# Designing a minibinder against a bacterial glutaredoxin

A tryptophan presents its broad indole ring from a loop of our target, a bacterial glutaredoxin. Beside it lie a hydrophobic stretch of strand and a helical surface rich in acidic side chains. Our 73-residue minibinder approaches this site with its first and third helices.

Target sequence: MNPTHEKIENMLNQHSVVLFMKGTPQAPQCGFSARATAILQDLGVEFHTVNVLEDQEIREGIKAYGNWPTIPQLYVKKQLVGGSDIMMEMYQTGELKDLFKA

Starting binder: MSLRQEILAVLREISQLLKKPELSSEDRERITRLLAAAKRLHASLKASATTEGQRQFVIMIERRIEFLVKKFQ

Here is the predicted structure of the unmutated complex.
């Protein structure tokens, strides 16, 4: 297993909700990351964030790891949920809230 | 448009229709057709998945379809 993949898996093992984003929840560095953060905050979910701007290996590694080409990426219980657009779709239908009830 | 992009577009349209406070009979027919298309596309993605990332995407799609079916009914 390559070291970047192993690092990502360790993060996903340590936290049930992980958002890979540009910036931080307090200072998001792109509109897509800001929207993803706002959705999770509105739902009242505790989540761990990884600022990919601070680690280029993680930024590129997470795209290959999840087979998902963009940032942000949300993982719940080690499963890829999607990026900002999918999170908004799921939030608007209540699907995202249901996902966190388990 | 890739198979991946195609199924995401289908699911997006279903989600947008389900946001409406009331669904016309036209809306319901459209959602029915879109769900059938999503199931066919999902089967194709599942059949071609060879990597862990591809399998994770297939699982995500399956979960979304199941939710949308339940929400529609």
């Amino acid at each position: 297993m390559n070291p970047t993949h192993e690092k990502i898996e360790n993060m996903l093992n340590q936290h049930s909700v992980v958002l890979f984003m540009k910036g931080t929840p307090q200072a998001p560095q792109c509109g897509f990351s800001a929207r993803a953060t706002a959705i999770l905050q509105d739902l009242g979910v505790e989540f761990h964030t990884v600022n990919v701007l601070e680690d280029q290996e993680i930024r590129e590694g997470i795209k290959a790891y999840g087979n998902w080409p963009t940032i942000p990426q949300l993982y719940v219980k080690k499963q890829l949920v999607g990026g900002s657009d999918i999170m908004m779709e799921m939030y608007q239908t209540g699907e995202l809230k249901d996902l966190f009830k388990a | 448009m890739s198979l991946r992009q195609e199924i995401l577009a289908v699911l997006r349209e279903i989600s947008q229709l389900l946001k409406k406070p009331e669904l016309s009979s036209e809306d319901r027919e459209r959602i029915t057709r879109l769900l059938a298309a999503a199931k066919r596309l999902h089967a194709s993605l599942k059949a071609s998945a060879t990597t862990e990332g591809q399998r994770q995407f297939v699982i995500m799609i399956e979960r979304r379809i199941e939710f949308l079916v339940k929400k529609f009914q």

Nothing here is measured: the structures are predicted, and each mutant's effect is inferred from a computed assessment of its interface. Every mutant is made from the incumbent, the best design so far, and compared with it. Substitutions always refer to the binder.

## The tryptophan loop and the neighboring strand

R4K is predicted to weaken binding. In the binder's first helix, Arg4 hydrogen-bonds to the backbone of the target's Asn67 and lies against the tryptophan, Trp68. With lysine, the model cannot place the binder reliably. The charge is unchanged, so arginine's reach or flat guanidinium group probably matters.

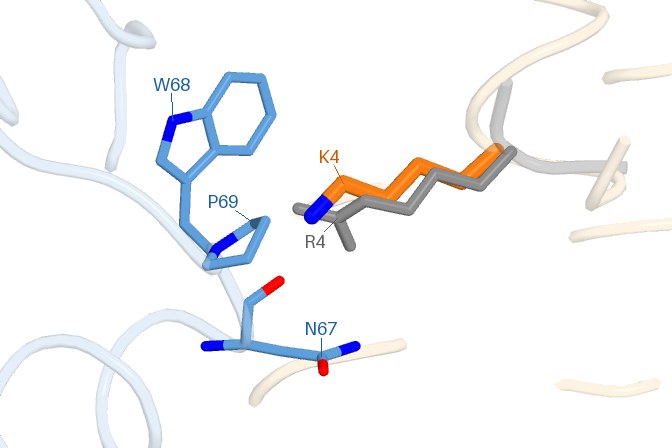
R4K overlaid on the incumbent's pose near target Asn67, Trp68 and Pro69, with the old side chain gray, the new one orange and target residues blue. These views use one predicted model apiece and draw its polar contacts as dashes; the description keeps to bonds found in a majority of the models.

The calculation disfavors R4F/M60G/F67R and finds no dependable binding mode. Besides Arg4, this mutant replaces two third-helix residues: Met60, which rests on the target's Val81, and Phe67, which covers the target's Gly94, Glu95 and Asp98. Any of these losses could be responsible.

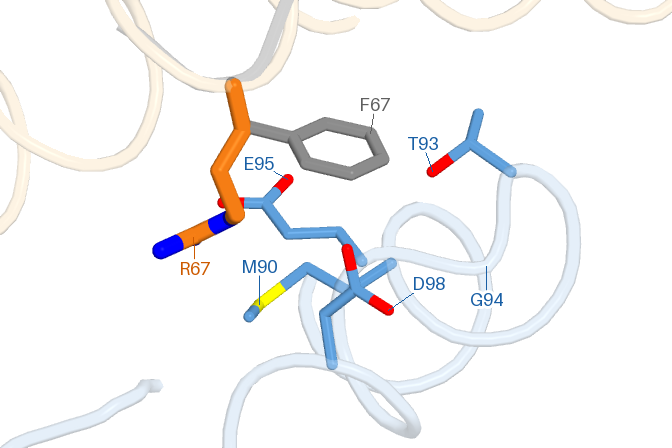
F67R overlaid near target Gly94, Glu95 and Asp98.

M60N gives a poorer predicted binder, with an uncertain placement. Asparagine is shorter and more polar than methionine, and is probably ill suited to the nonpolar side chain of the target's Val81.

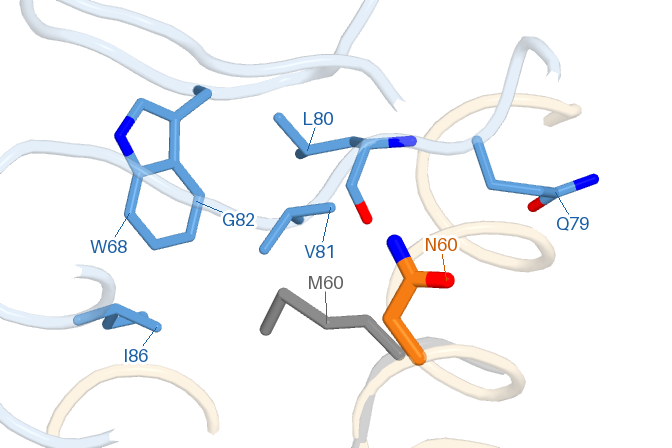
M60N overlaid near target Trp68, Leu80 and Val81.

R4M/G53D/M60G is predicted to impair binding, and no clear pose emerges. It removes Arg4's hydrogen-bonding group and Met60's side chain, and adds a charge where third-helix Gly53 grazes the target's Tyr65, Gly66 and Asn67. These effects cannot be separated.

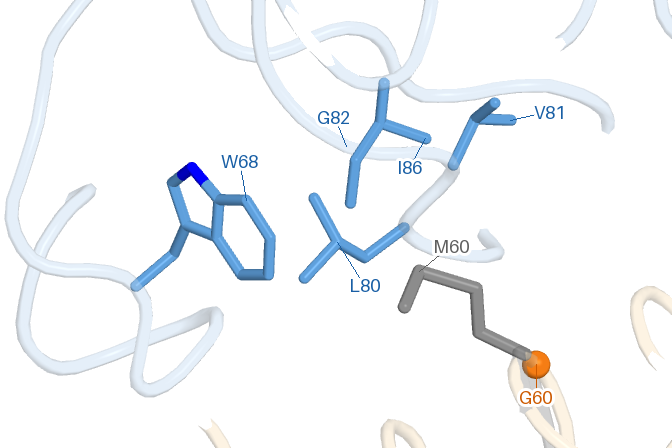
M60G overlaid near target Trp68, Val81 and Ile86.

## The acidic surface and its surroundings

R64Y is disfavored by the calculation. From the binder's third helix, Arg64 forms salt bridges with the target's Glu89 and Glu95 and leans on its Met90. Tyrosine offers bulk but no positive charge, which may explain why the pose becomes unreliable.

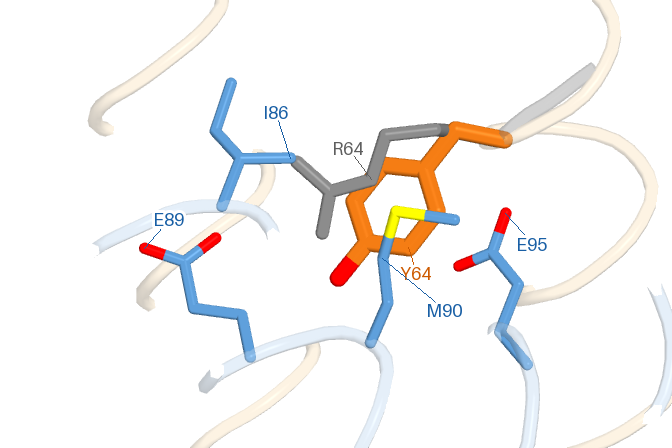
R64Y overlaid near target Glu89, Met90 and Glu95.

With R4M/M60F/R63Q, binding is predicted to weaken, and the docking is ambiguous. Third-helix Arg63 only skims the target's Gln79, Glu95 and Leu99. Losing Arg4's hydrogen bond or putting a rigid ring in place of Met60 seems a likelier cause, though neither is isolated.

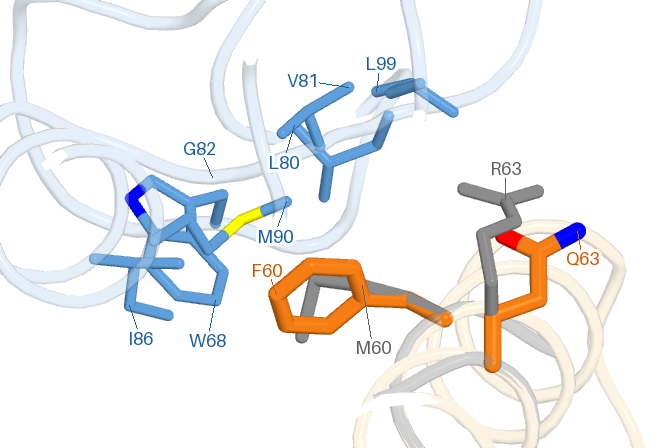
M60F and R63Q overlaid near target Val81, Ile86 and Leu99.

I59Y/F67Y/K71N, all in the third helix, is a poorer predicted binder. The binder's Ile59 and Lys71 merely brush the target's Gln79 and Thr93, respectively, while its Phe67 gains only a hydroxyl. These contacts do not explain why the model fails to settle on a pose.

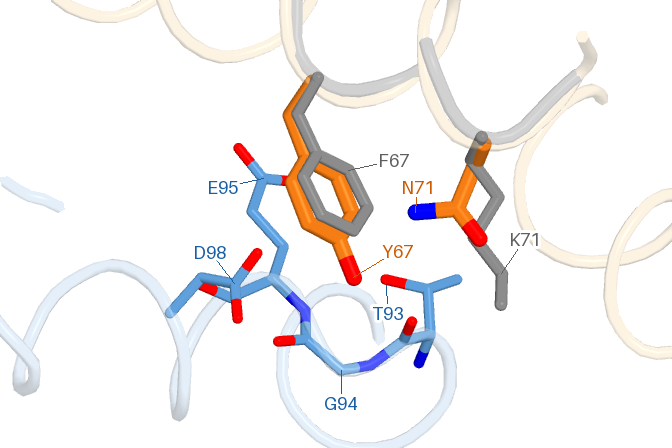
F67Y and K71N overlaid near target Thr93, Glu95 and Asp98.

K19L is predicted to improve binding. Lys19, in the binder's first helix, hydrogen-bonds to the target's Gln92 and rests against it. Leucine gives up that bond but contacts both Gln92 and Thr93. An exposed hydrogen bond competes with water, so wider nonpolar contact may be worth more. This mutant becomes the incumbent.

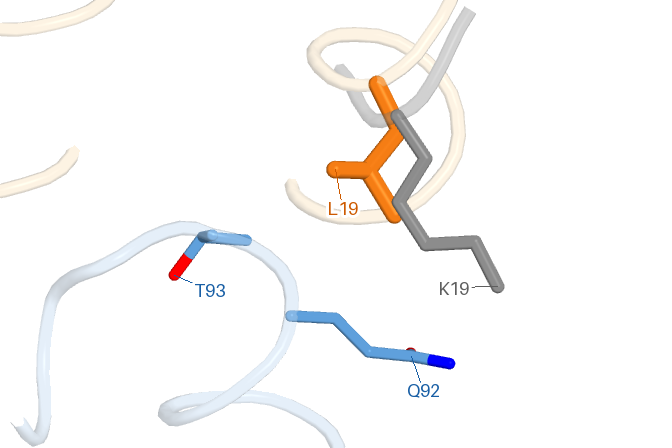
K19L beside target Gln92 and Thr93.

L19K/M60L/F67Y is predicted to impair binding severely, leaving no trustworthy pose. It undoes the preceding gain, puts a branched side chain by the target's Val81 and adds a hydroxyl near its Asp98. The reversal probably contributes, but the share of each substitution is unknown.

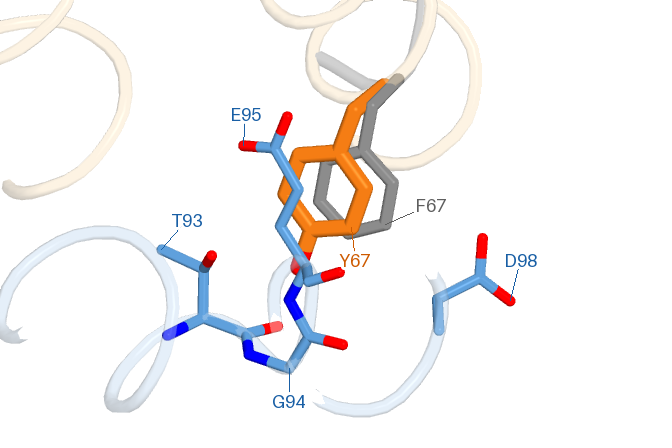
F67Y overlaid near target Thr93, Glu95 and Asp98.

## Along the third helix, from Tyr65 to Asp98 of the target

Q5D/Q56R/F67Y is a far better predicted binder. First-helix position 5 makes no stable contact with either side chain. In the third helix, Gln56 hardly reaches the target's Gln79, whereas Arg56 forms a salt bridge with the target's Glu9, lies along Tyr65 and hydrogen-bonds to that residue's backbone. The binder's Tyr67 keeps contact with the target's Glu95 and Asp98, loses Thr93 and Gly94, and adds a hydrogen bond to Asp98.

Meanwhile, Met60 spreads onto the target's Trp68, Leu80 and Ile86, although the binder's Arg4 leaves Trp68 and its Leu8 leaves Ile86. No single substitution can claim the gain, and all three pass into the new incumbent. F67Y also appears in two disfavored mutants, a reminder that a combination's outcome says little about each member.

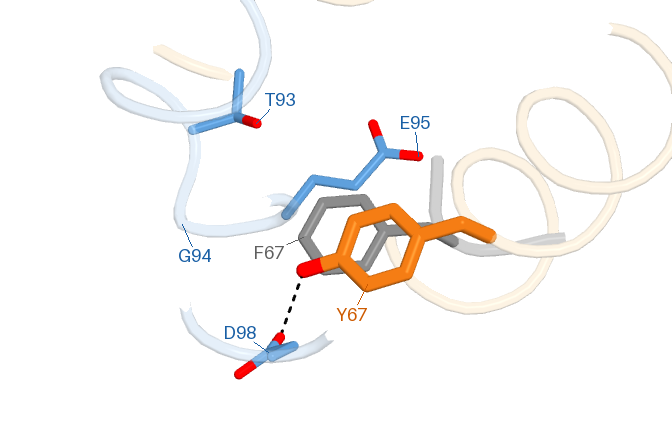
F67Y beside target Gly94, Glu95 and Asp98.

The calculation strongly disfavors R4Y/R12H/M60I, whose placement is uncertain. Arg4 now bonds to the target's Asn67 backbone and contacts Pro69, first-helix Arg12 pairs with the target's Glu89, and Met60 covers the hydrophobic patch. Tyrosine and mostly neutral histidine are unlikely to replace the arginines' interactions, and branched isoleucine may fit the patch poorly.

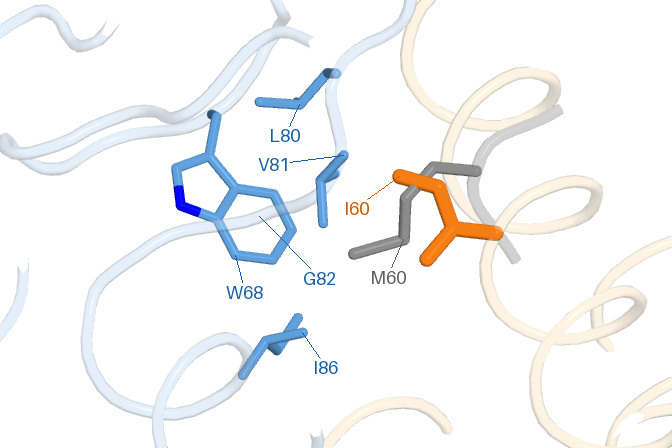
M60I beside target Trp68, Leu80, Val81 and Ile86.

R56Y is predicted to weaken binding greatly. Tyrosine still lies against the target's Tyr65, but the salt bridge to Glu9 and the backbone hydrogen bond disappear. The binder's Met60 also loses the target's Trp68 and Ile86, while Arg4 regains Trp68. This single substitution suggests that Arg56's polar interactions matter beyond simple packing.

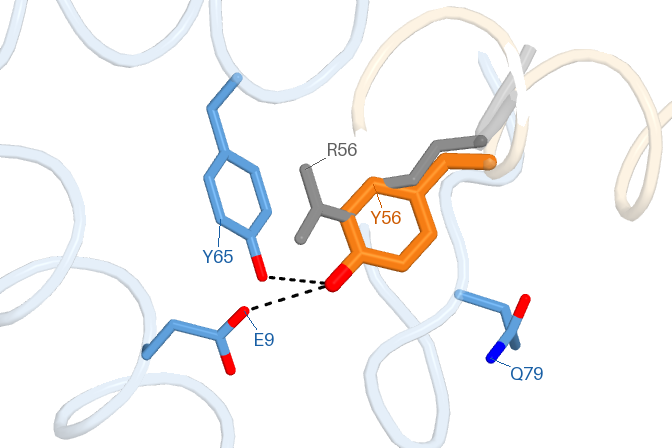
R56Y beside target Glu9, Tyr65 and Gln79.

R56F/R64M/Y67F makes a much poorer predicted binder, with no convincing pose. It strips the third helix of groups that pair with the target's Glu9, Glu89, Glu95 and Asp98. Nonpolar replacements cannot satisfy these carboxylates, a plausible reason for the combined loss.

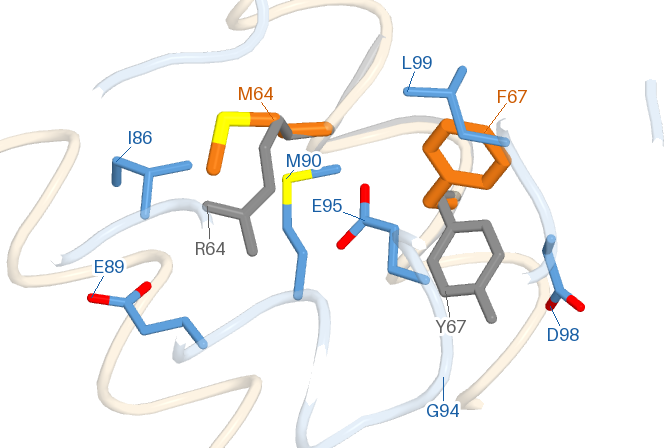
R64M and Y67F overlaid near target Glu89, Glu95 and Asp98.

## The loop backbone and the glutamate pair

F57N is predicted to strengthen binding. Third-helix Phe57 sits against the target's Trp68. Asparagine instead contacts the target's Asn67, hydrogen-bonding to it and to the backbone of Gly66. The binder's Arg4 returns to Trp68, and Arg56 adds hydrogen bonds to the target's Tyr65 and, through its own backbone, Gln79, though Met60 loses Ile86. A small amide apparently suits the loop's polar groups better than a ring does. This mutant is the new incumbent.

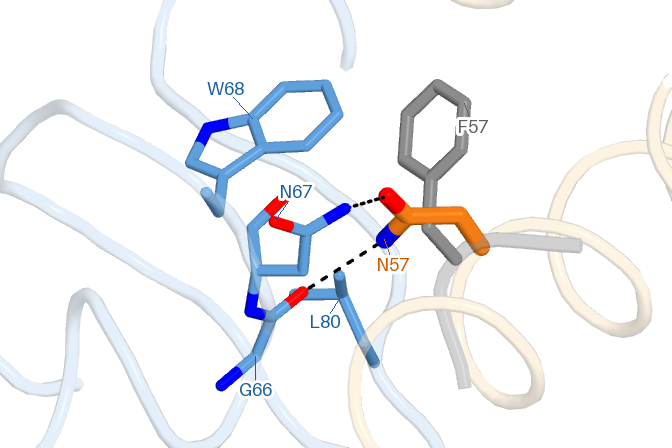
F57N beside target Gly66, Asn67 and Trp68.

L19A/G53Y/R64L is heavily disfavored by the calculation, which cannot position it with confidence. Alanine offers less surface to the target's Gln92 and Thr93, tyrosine may crowd the target's Ala64 to Asn67, and leucine cannot form Arg64's salt bridges. All three could contribute.

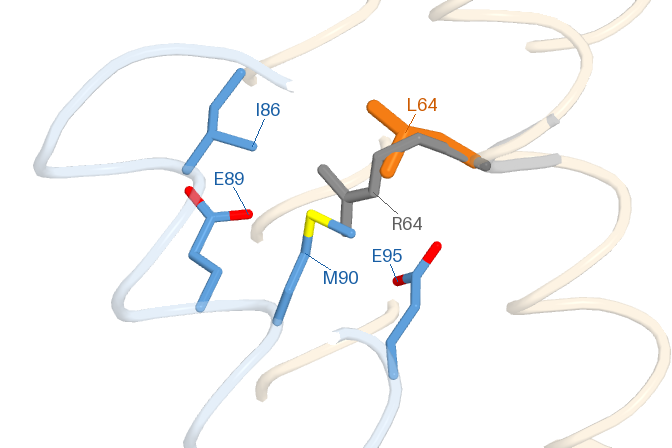
R64L overlaid near target Glu89, Met90 and Glu95.

R64Q is predicted to impair binding sharply. The binder adopts a different pose, in which glutamine touches and hydrogen-bonds to the target's Asp85 instead of bridging Glu89 and Glu95. Together with R64Y, this suggests that a neutral hydrogen-bond donor is not enough, and that the positive charge helps orient the binder.

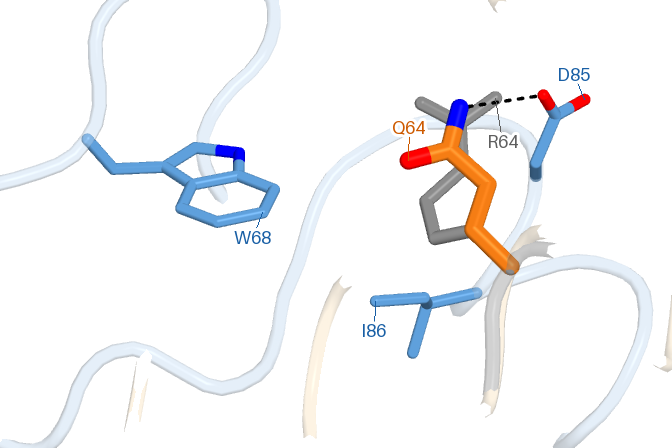
R64Q near target Trp68, Asp85 and Ile86, with the previous binder laid onto the new pose.

R4Q yields a poorer predicted binder. Glutamine only grazes the target's Asn67 and Trp68, losing arginine's backbone hydrogen bond and ring contact. New contacts from the binder's Arg64 to the target's Ile86, and from its Lys71 to Thr93, do not compensate. As with lysine, the side chain seems to lack the necessary reach or shape.

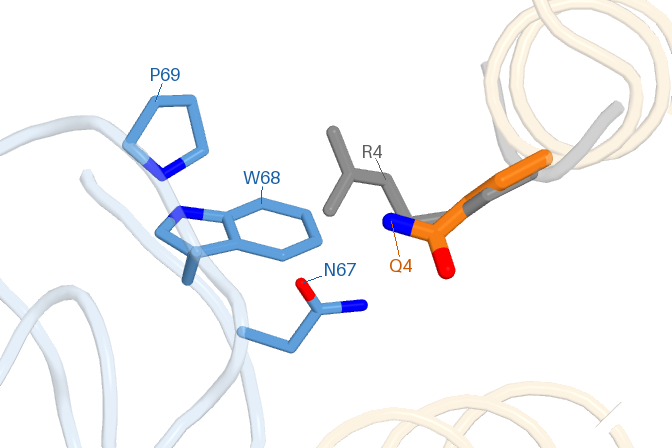
R4Q beside target Asn67, Trp68 and Pro69.

For R12F/M60F/R64T, the prediction is far weaker binding and no well-defined pose. Both arginines that pair with the target's Glu89 are gone, and a rigid ring replaces Met60 against the target's Trp68, Leu80 and Val81. The individual costs remain unresolved.

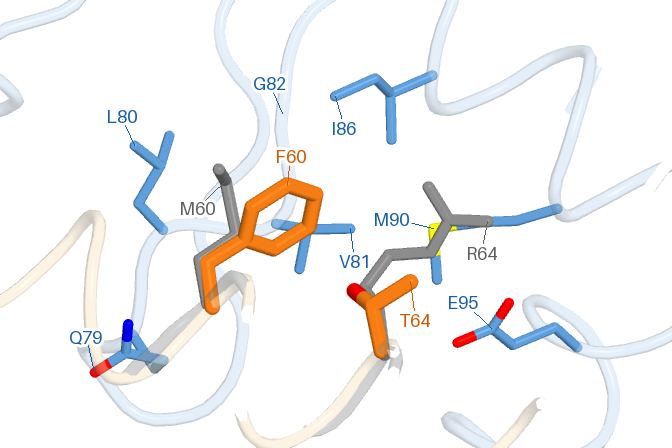
M60F and R64T overlaid near target Leu80, Val81 and Glu95.

## What the site asks of a binder

The best design overall carries Q5D/K19L/Q56R/F57N/F67Y. It is a far better predicted binder than the start, and its interface is modelled with confidence.

Final binder: MSLRDEILAVLREISQLLLKPELSSEDRERITRLLAAAKRLHASLKASATTEGQRRNVIMIERRIEYLVKKFQ

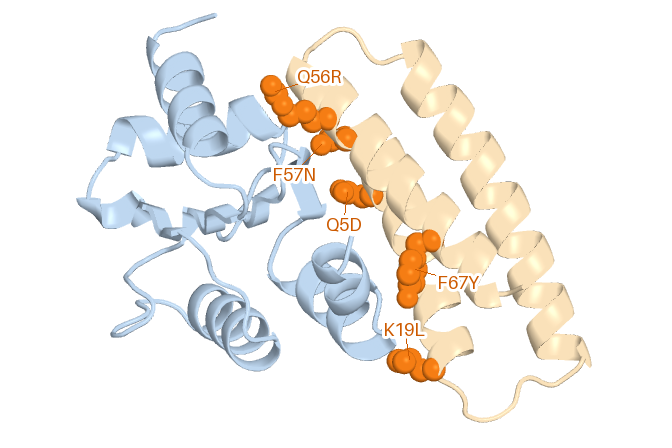
The final complex, with the target pale blue, the binder pale orange and side chains that differ from the start as orange spheres.

The predictions favor a nonpolar center ringed by well-matched polar groups. At the center, the binder's flexible Met60 covers the target's Trp68, Leu80 and Val81, with Leu8 against Trp68 and Ile86. Around it, they favor arginine at binder position 4 for the target's Asn67 backbone and Trp68, at 56 for Glu9 and Tyr65, and at 64 for Glu89 and Glu95. A small amide at binder position 57 suits the target's Gly66 and Asn67, and leucine at 19 suits Gln92 and Thr93.

The binder's Arg12 and Tyr67 engage the target's Glu89 and Asp98, but are tested only in combinations, and Asp5 has no demonstrated role. The calculations argue against neutralizing the binder's arginines at 4, 56 and 64, treating lysine as equivalent at 4, or putting a short polar side chain at 60.